# Antibody Fv mutants against a MafI family immunity protein

Target, a MafI family immunity protein: MERYVYLRSLITALLEDSPLTREEVIEDVRHLMSVGEEELAFYTMCSWLYEDALSITSSYYKRLVFAADELGTPESIRKLDELIEG

Starting Fv, with heavy and light chains each numbered sequentially: VH: QVQLQQSGPRLVRPSQTLSLTCAISGDSITTDVVAWSWIRQSPSRGLEWLGRTYVNSRWRNDYAVSVKSRITVNPDTSRNQFTLQLNSVTPEDTALYYCARAKKPPRRLSRPGDYWGQGTLVTVSS VL: QSALTQPASVSGSPGQSITISCTGTSSDIGLYYPVSWYQQHPDKAPKVLLYEVSKRASGVSSRFSGSKSGNTASLTISGLQAEDQADYHCSSFDGFGSFVFGGGTKLTVL

A model of the two together, with the target as the first chain:
């Protein structure tokens, strides 16, 4: 499997399971992946989770950490631990 | 139409707290697509974003790293206003202070202010 | 120091086009983050011209246009007029609650 196909599938799964509700954001993330901008797609998704203060589970957060490591972009998940609700 | 009216002291002594108020008319401080910001301007530093407050499910704050240890931005929903407090000021905090509304466009808050207060020149001096 | 670099000044004659640059690092502007532009006349608050790189704010002339390439955003003013003489500031959003400004550019119309 090509690495970009793997990364795209990883981010697609995160997007589908995300608490994002703004359709324009979801469409933008999908478009960025369709044009080969997987890092920007992931960054955009994470930025909107933060900006809308959307609650996430600890399990979902761990999936975000894994994706950031795979992309080599730890800055994409900065402050997202603040969104974990207990 | 949205207007932001600033008030507060114009002279503050070193080591004291700088406090400013921004009163909002023509909009609500609880509008969910905006954030309420403080920005300052000096000849040596230019424009400098200081911080913001906004509400989603609860009130949230973001602060510039340079002032994070000294700054507080507080909303006051009953008076439809928000405040800046900057502790332990030095002469380097002398600046023209603005409050501003930051609108959230579809992709992000791409502009730190679409409506600005009139500006308050605060001098920090003995 | 500002994270966004602008030229300190630019000048042009009436009717000409000028461009003001705003350069950051990949973490400030990059390919991905929106840039906004502000016009500031003396003794006035800044007024937004452009947001999301190239979108004009309400009431802003089509003479103002914006673009971005790599880590550099550009404001172009065509058909330069005397009233365009002002300070121009760029800003970007870091995606996680913080904004930065450029150092500002003084435009002189000769």
């Amino acid at each position: 499997m090509e690495r970009y196909v793997y990364l795209r599938s990883l981010i697609t799964a995160l997007l589908e399971d995300s608490p994002l509700t703004r359709e324009e954001v979801i469409e933008d993330v999908r478009h960025l992946m369709s044009v080969g901008e997987e890092e920007l797609a992931f960054y955009t998704m994470c930025s909107w989770l933060y900006e809308d203060a959307l609650s996430i589970t600890s399990s979902y957060y761990k999936r975000l950490v894994f994706a950031a490591d795979e992309l080599g972009t730890p800055e994409s998940i900065r402050k997202l631990d603040e969104l974990i609700e207990g | 139409q949205v207007q932001l009216q600033q008030s507060g002291p114009r002279l503050v002594r070193p080591s004291q707290t700088l406090s400013l108020t921004c009163a909002i008319s023509g909009d609500s401080i609880t509008t969910d697509v905006v954030a309420w910001s403080w920005i300052r301007q000096s000849p040596s530093r230019g424009l400098e974003w200081l911080g913001r407050t906004y509400v989603n499910s609860r009130w949230r704050n973001d602060y510039a790293v340079s002032v994070k240890s000294r700054i507080t931005v507080n909303p006051d929903t009953s008076r439809n206003q928000f405040t800046l407090q900057l502790n332990s000021v030095t002469p380097e905090d002398t600046a023209l202070y603005y409050c501003a509304r930051a609108k959230k466009p579809p992709r992000r808050l791409s502009r730190p202010g679409d409506y600005w207060g009139q500006g308050t020149l605060v001098t920090v001096s003995s | 120091q500002s994270a966004l670099t602008q030229p300190a000044s630019v000048s042009g004659s009436p009717g000409q086009s000028i461009t003001i640059s705003c350069t950051g690092t990949s973490s400030d502007i990059g390919l991905y983050y929106p840039v906004s532009w502000y016009q500031q006349h003396p003794d006035k608050a800044p007024k937004v011209l452009l947001y999301e790189v190239s979108k004009r704010a309400s009431g802003v002339s089509s003479r103002f246009s914006g673009s971005k390439s790599g880590n550099t955003a550009s404001l172009t003013i065509s058909g330069l007029q005397a009233e365009d003489q002002a300070d121009y500031h760029c800003s970007s959003f870091d995606g996680f609650g913080s904004f930065v400004f450029g150092g500002g550019t003084k435009l002189t119309v000769l």

All structures and outcomes were computed rather than measured, with each mutation's effect judged by comparing predicted interfaces.

## 1. Light p.Asp94His

Light p.Asp94His lowered predicted affinity relative to the starting Fv, which remained the working design. In CDR-L3, the aspartate had formed a salt bridge with target Arg78 and backbone hydrogen bonds to target Tyr43 and Arg78. The mutant could not be placed reliably on the target, but losing the negative charge opposite the arginine was a plausible cause.

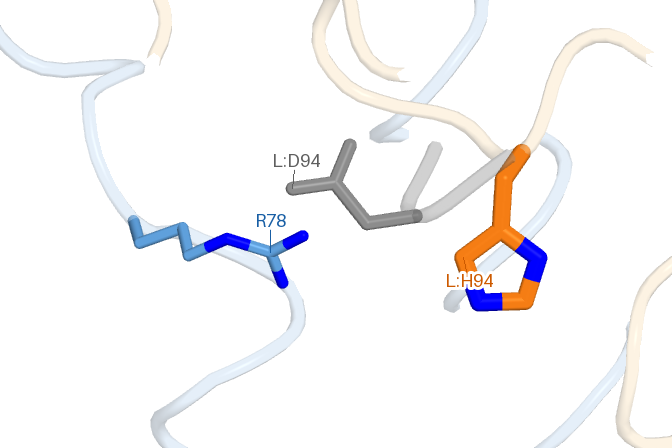
Light p.Asp94His beside target Arg78, with the old side chain in gray, the new one in orange and the target in blue. Dashes in these pictures mark polar contacts in a single prediction; the text follows the consensus of the predictions, so the two can differ.

## 2. Light p.Tyr33Val

Predicted affinity was about the same with light p.Tyr33Val, and the mutation was not kept. The CDR-L1 tyrosine had rested against target Tyr43, whereas valine found no lasting partner. Light Tyr32 gained a hydrogen bond to target Glu39, and heavy Lys104 lost one to the backbone of target Glu51. Small gains and losses may have cancelled out.

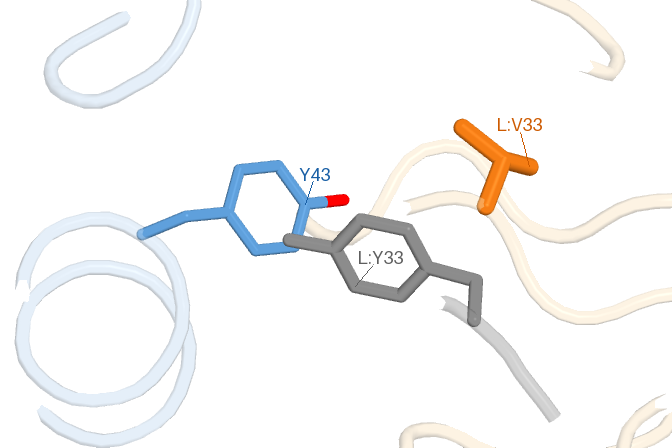
Light p.Tyr33Val beside target Tyr43.

## 3. Light p.Tyr32Gly

The light p.Tyr32Gly mutant had lower predicted affinity and was set aside. This CDR-L1 ring had lain against target Leu40. Glycine offers no side chain for packing and makes a loop more flexible. Either effect could have mattered, although the mutant's binding mode was too uncertain to tell.

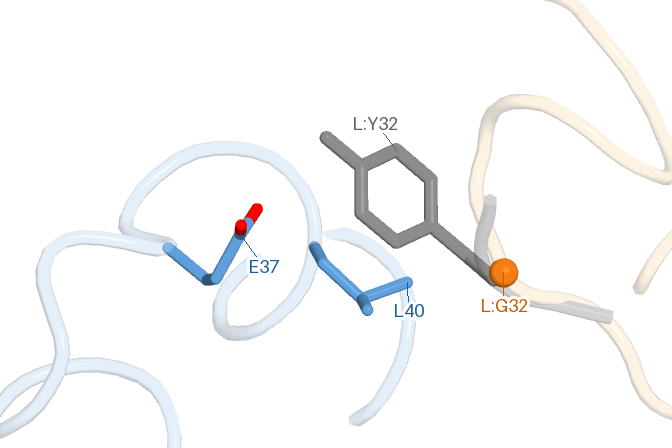
Light p.Tyr32Gly with target Glu37 and Leu40.

## 4. Heavy p.Arg108Thr

With heavy p.Arg108Thr, predicted affinity was far lower, so the arginine stayed. This CDR-H3 residue had made no consistent target contact, and the mutant gave no dependable pose. The contacts therefore did not explain the drop. One possibility was a loss of longer-range attraction to the acidic target surface.

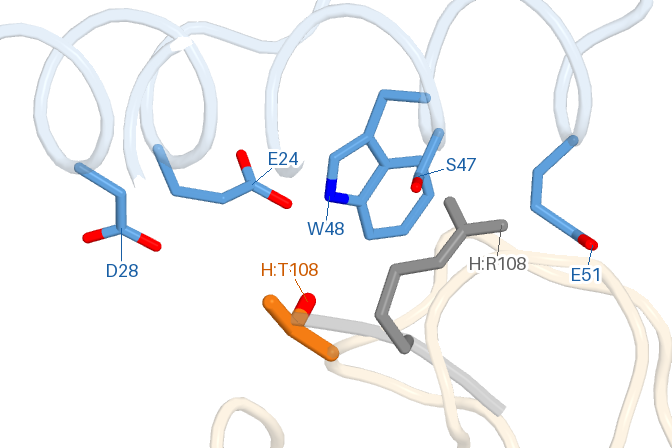
Heavy p.Arg108Thr with target Glu24, Asp28, Ser47, Trp48 and Glu51.

## 5. Light p.Asp94Trp

Light p.Asp94Trp gave lower predicted affinity and was dropped. Tryptophan could not replace the aspartate's salt bridge to target Arg78, and the model did not settle on a trustworthy complex. As with histidine, the result suggested that a ring was a poor exchange for a carboxylate at this position.

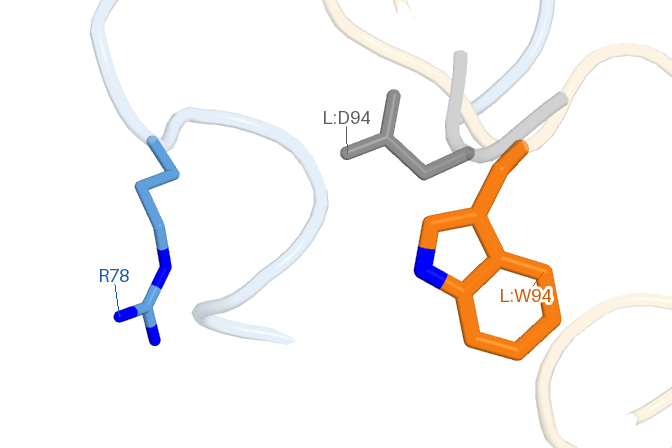
Light p.Asp94Trp beside target Arg78.

## 6. Heavy p.Arg108Tyr

Predicted affinity fell far below that of the working design with heavy p.Arg108Tyr, which was discarded. There was again no persistent arginine contact to account for the loss, and no reliable mutant pose. Since a small polar residue and a large aromatic both failed, arginine's charge or its influence on the loop seemed more relevant than size.

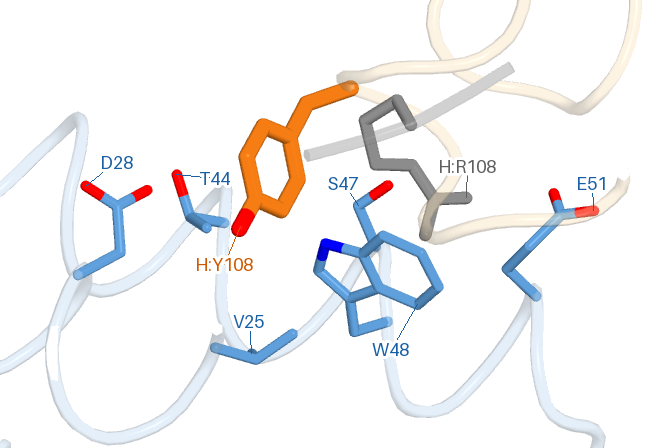
Heavy p.Arg108Tyr, overlaid on the earlier design's pose, with target Val25, Asp28, Thr44, Ser47, Trp48 and Glu51.

## 7. Heavy p.Pro106Gly

Heavy p.Pro106Gly made predicted affinity much lower, and proline was retained. It had only grazed target Glu24 and Trp48, which seemed too little to explain the effect, and the mutant's placement was uncertain. Glycine may have left CDR-H3 too flexible to hold its binding shape.

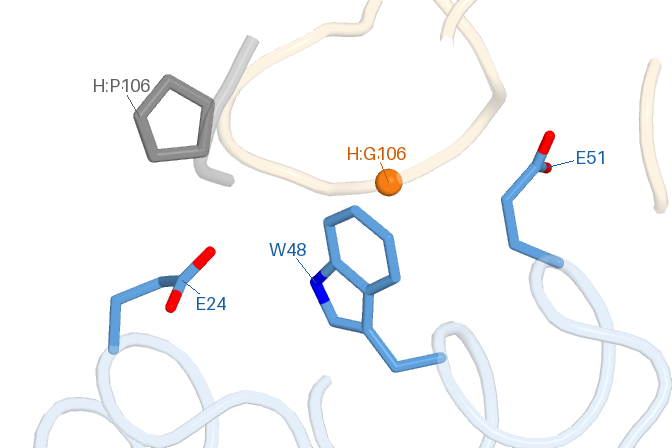
Heavy p.Pro106Gly, overlaid on the earlier design's pose, with target Glu24, Trp48 and Glu51.

## 8. Light p.Leu31Arg

Predicted affinity was higher with light p.Leu31Arg, and this mutant became the working design. The CDR-L1 leucine had lacked a regular partner, while arginine just reached target Glu39. Light Tyr32 gained a hydrogen bond to that glutamate, and heavy Lys104 lost its bond to the backbone of target Glu51. Both changes had also appeared in mutant 2 without benefit, so the added positive charge near an acidic patch was the likelier explanation.

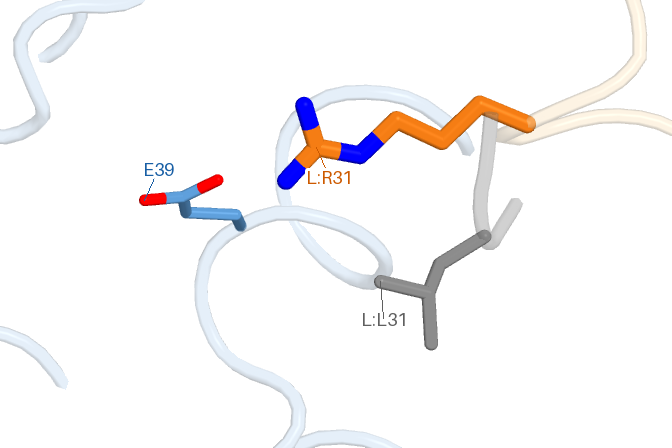
Light p.Leu31Arg beside target Glu39, with the old binder overlaid on the new pose.

## 9. Heavy p.Tyr54Leu

Heavy p.Tyr54Leu raised predicted affinity and was carried forward. In CDR-H2, tyrosine had brushed target Tyr50 and Glu51, and leucine brushed only the latter. Heavy Arg60 left target Ala53 to pack against target Tyr50 and hydrogen-bond to it. Heavy Lys104 traded packing against target Glu51 for a salt bridge with target Asp52. The smaller side chain may have helped indirectly, by giving its neighbours room.

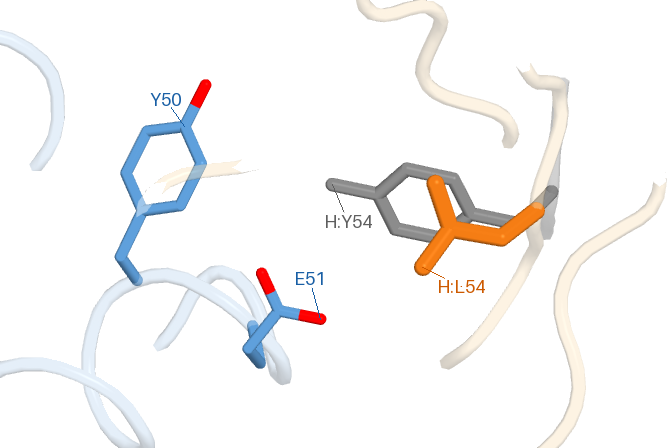
Heavy p.Tyr54Leu with target Tyr50 and Glu51.

## 10. Light p.Tyr32Phe + light p.Asp94Leu

The combination light p.Tyr32Phe + light p.Asp94Leu had far lower predicted affinity and was rejected. The Fv shifted, and the ring at light position 32 moved from target Tyr43 to target His31 and Leu32. Light Leu94 kept the backbone hydrogen bond to target Tyr43 but lost all contact with target Arg78. Heavy Asp32 also lost its salt bridge to target Arg22. Earlier mutants cast suspicion on the removal of light Asp94, though the two effects were not separated.

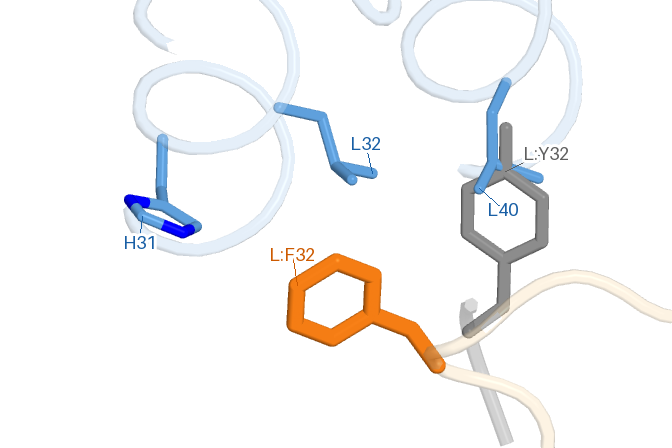
Light p.Tyr32Phe with target His31, Leu32 and Leu40, the old binder overlaid on the new pose.

## 11. Light p.Asp94Met

Light p.Asp94Met lowered predicted affinity sharply, leaving the working design unchanged. Methionine preserved the backbone bond to target Tyr43, but the salt bridge, packing and backbone bond to target Arg78 all disappeared. The binder moved, and heavy Arg60 lost its hydrogen bond to target Tyr50. A new salt bridge between heavy Arg108 and target Asp28 evidently did not compensate.

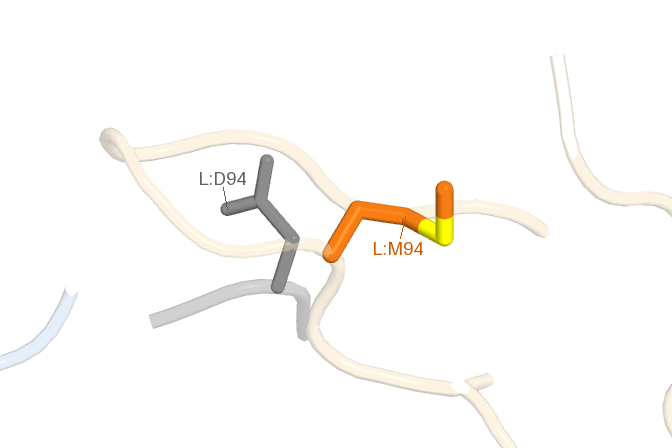
Light p.Asp94Met, with the old binder overlaid on the new pose and no target residue near enough to draw.

## 12. Heavy p.Asn56Leu

Predicted affinity held roughly level with heavy p.Asn56Leu, which was not adopted. The CDR-H2 asparagine had packed against target Asp52 and hydrogen-bonded to its backbone. Leucine gave up that bond but lay against both target Asp52 and Ala53. Elsewhere, light Gly97 gained a backbone bond to target Glu51, and heavy Asp32 lost its salt bridge to target Arg22. The exchanges appeared to balance.

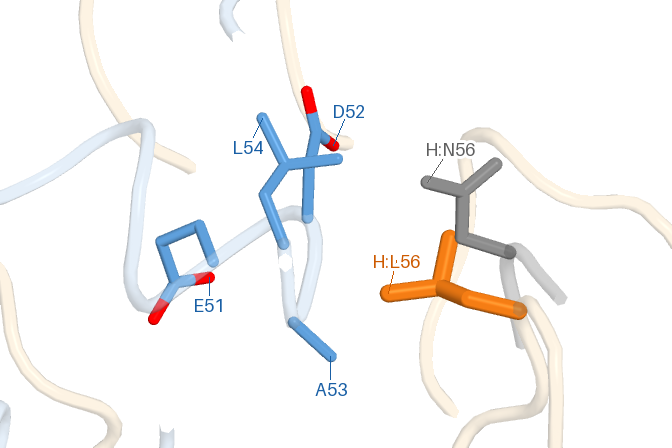
Heavy p.Asn56Leu with target Glu51, Asp52, Ala53 and Leu54.

## 13. Heavy p.Leu109Phe + heavy p.Pro112Tyr

Heavy p.Leu109Phe + heavy p.Pro112Tyr gave far higher predicted affinity, and both CDR-H3 mutations entered the working design. Heavy Leu109 had contacted target Ser47 and Trp48, whereas phenylalanine spanned target Leu40, Tyr43 and Ser47, a largely hydrophobic helix face suited to a broad ring. Heavy Arg108 gained a salt bridge and a backbone hydrogen bond to target Asp28. Heavy Lys104 lost its salt bridge to target Asp52 but escaped the like charge of target Arg22.

Heavy position 112 had no stable target contact before or after. It could still have reshaped the loop, so the gain belonged to the pair.

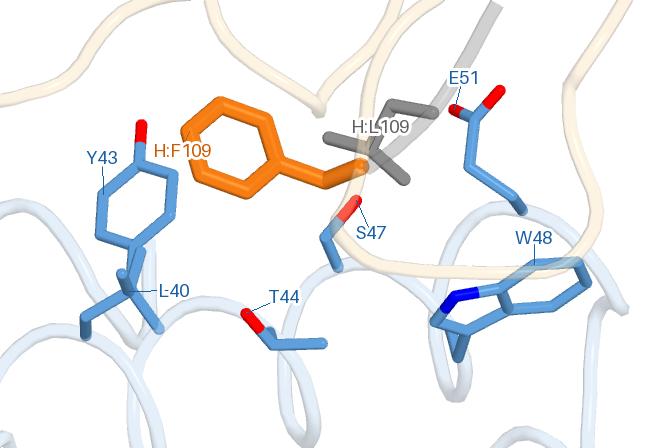
Heavy p.Leu109Phe with target Leu40, Tyr43, Thr44, Ser47, Trp48 and Glu51.

## 14. Heavy p.Arg111Phe + light p.Tyr32Gly

Predicted affinity was lower for heavy p.Arg111Phe + light p.Tyr32Gly, and neither was kept. In CDR-H3, the arginine had formed a salt bridge with target Glu51. Phenylalanine made no sustained contact, although heavy Lys104 took over the pairing. Light Tyr32 had covered target Glu39, Leu40 and Tyr43, while glycine scarcely reached that leucine. The glycine mutation had already been unfavorable alone, so any separate cost of removing the arginine remained unknown.

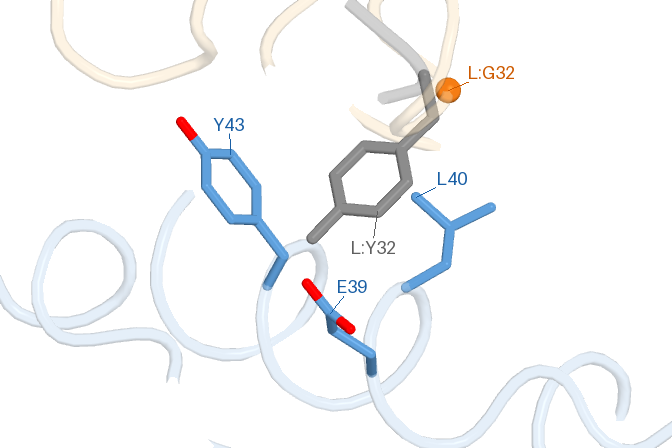
Light p.Tyr32Gly with target Glu39, Leu40 and Tyr43.

## 15. Heavy p.Leu54Ile + heavy p.Arg60Lys

Heavy p.Leu54Ile + heavy p.Arg60Lys left predicted affinity essentially unchanged, and the working design stood. Isoleucine, like leucine, only skimmed target Glu51. Lysine retained the arginine's packing against target Tyr50 and Ala53 and its hydrogen bond to the Tyr50 backbone, losing the one to the target Glu51 backbone. These conservative CDR-H2 changes apparently preserved what mattered.

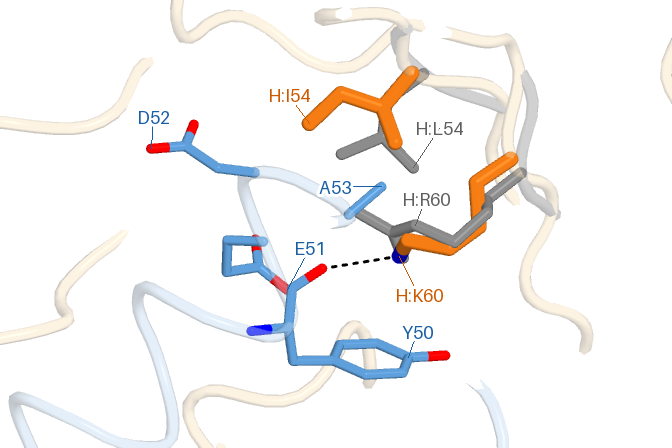
Heavy p.Leu54Ile + heavy p.Arg60Lys with target Tyr50, Glu51, Asp52 and Ala53.

## 16. Heavy p.Asn56Asp + heavy p.Ser57Arg

The mutant heavy p.Asn56Asp + heavy p.Ser57Arg showed lower predicted affinity and went no further. The asparagine had hydrogen-bonded to target Asp52, and aspartate instead placed a like charge beside it. The serine's bond to the backbone of target Ala53 gave way to glancing arginine contacts. Salt bridges from heavy Arg107 to target Asp28 and from light Arg31 to target Glu75 also disappeared. Repulsion and lost hydrogen bonds in CDR-H2 were plausible causes, but neither mutation was tested alone.

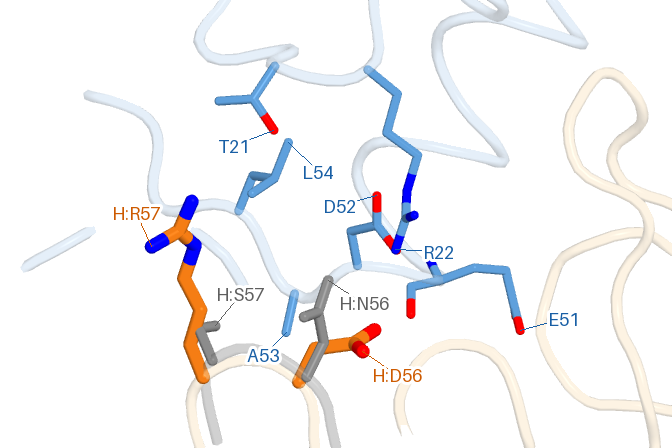
Heavy p.Asn56Asp + heavy p.Ser57Arg with target Thr21, Arg22, Glu51, Asp52, Ala53 and Leu54.

## 17. Heavy p.Pro106Tyr

With heavy p.Pro106Tyr, predicted affinity was comparable to that of the working design, which kept its proline. Proline had contacted target Glu24, and tyrosine extended this packing to target Arg22 and Trp48. Heavy Arg107, however, lost its salt bridge to target Asp28, perhaps offsetting the gain. Proline itself thus appeared dispensable here, and the earlier loss with glycine more likely reflected having no side chain to restrain the loop or fill the space.

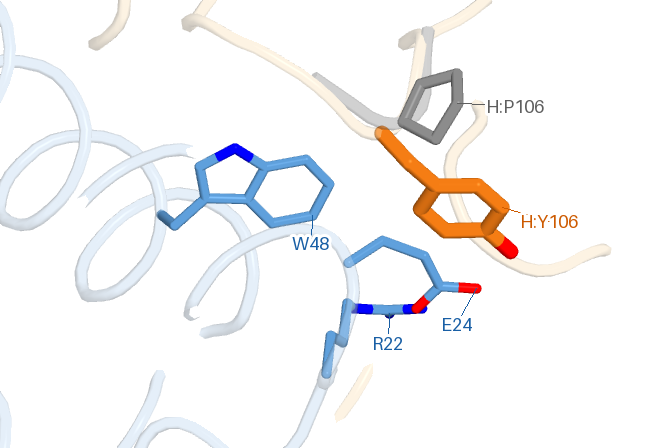
Heavy p.Pro106Tyr with target Arg22, Glu24 and Trp48.

## 18. Light p.Asp94Ser

Light p.Asp94Ser produced far lower predicted affinity and was not retained. Serine lost the aspartate's hold on target Arg78 and made only marginal contact with target Tyr43. The Fv repositioned, and heavy Lys104 came away from target Trp48 and Glu51. A small polar residue had now failed alongside aromatic and aliphatic ones, pointing to the missing negative charge as the common cause.

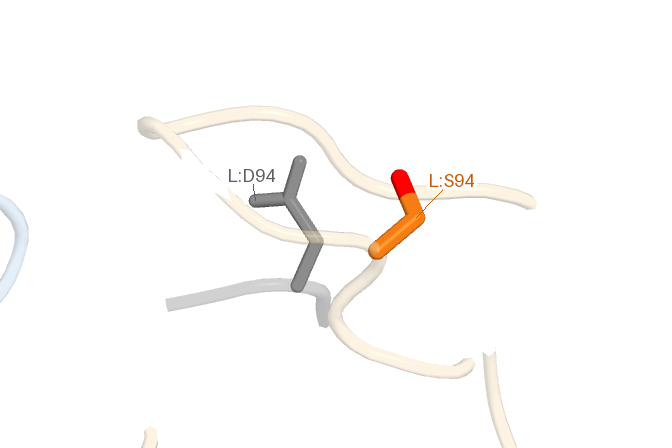
Light p.Asp94Ser, with the old binder overlaid on the new pose and no target residue near enough to draw.

## The final design and what the predictions favored

Mutant 13 was the best overall, with far higher predicted affinity than the starting Fv. It carried light p.Leu31Arg + heavy p.Tyr54Leu + heavy p.Leu109Phe + heavy p.Pro112Tyr, and its interface was modelled with confidence.

Final sequence: VH: QVQLQQSGPRLVRPSQTLSLTCAISGDSITTDVVAWSWIRQSPSRGLEWLGRTLVNSRWRNDYAVSVKSRITVNPDTSRNQFTLQLNSVTPEDTALYYCARAKKPPRRFSRYGDYWGQGTLVTVSS VL: QSALTQPASVSGSPGQSITISCTGTSSDIGRYYPVSWYQQHPDKAPKVLLYEVSKRASGVSSRFSGSKSGNTASLTISGLQAEDQADYHCSSFDGFGSFVFGGGTKLTVL

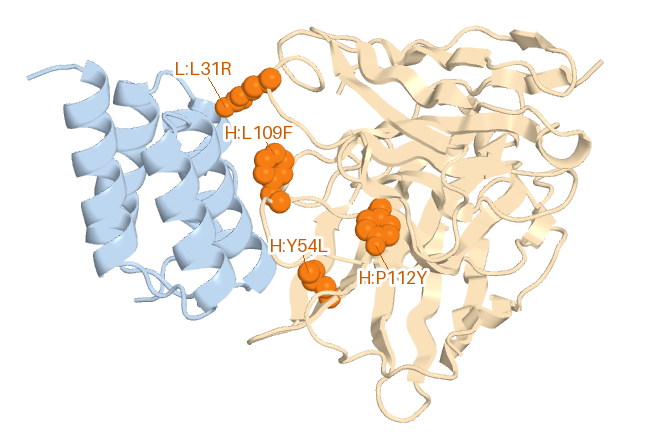
The whole final complex, with the target in pale blue, the binder in pale orange and side chains that differ from the start as orange spheres.

The predictions most consistently favored aspartate at light position 94, paired with target Arg78. Nearby, light Phe96 nestled among target Tyr43, Cys46, Ser47, Tyr50, Arg78 and Leu80, although no mutant tested it. Aromatic side chains suited the helix face around target Leu40 and Tyr43. These came from light Tyr32 and from heavy Phe109, the latter assessed only together with heavy Tyr112.

Positive charge was favored opposite the target's acidic patches. In the final model, heavy Arg107 and Arg108 met target Asp28, heavy Arg52 and Arg111 met target Glu51, and light Arg31 met target Glu75. Of these, heavy Arg108 and light Arg31 had support from single mutations. In heavy CDR-H2, leucine was preferred to tyrosine at position 54, while leucine at 56, or isoleucine at 54 with lysine at 60, was tolerated.

The predictions argued against replacing light Asp94 or heavy Arg108 with uncharged residues, against glycine at light 32 or heavy 106 and, more tentatively, against an acidic side chain beside target Asp52.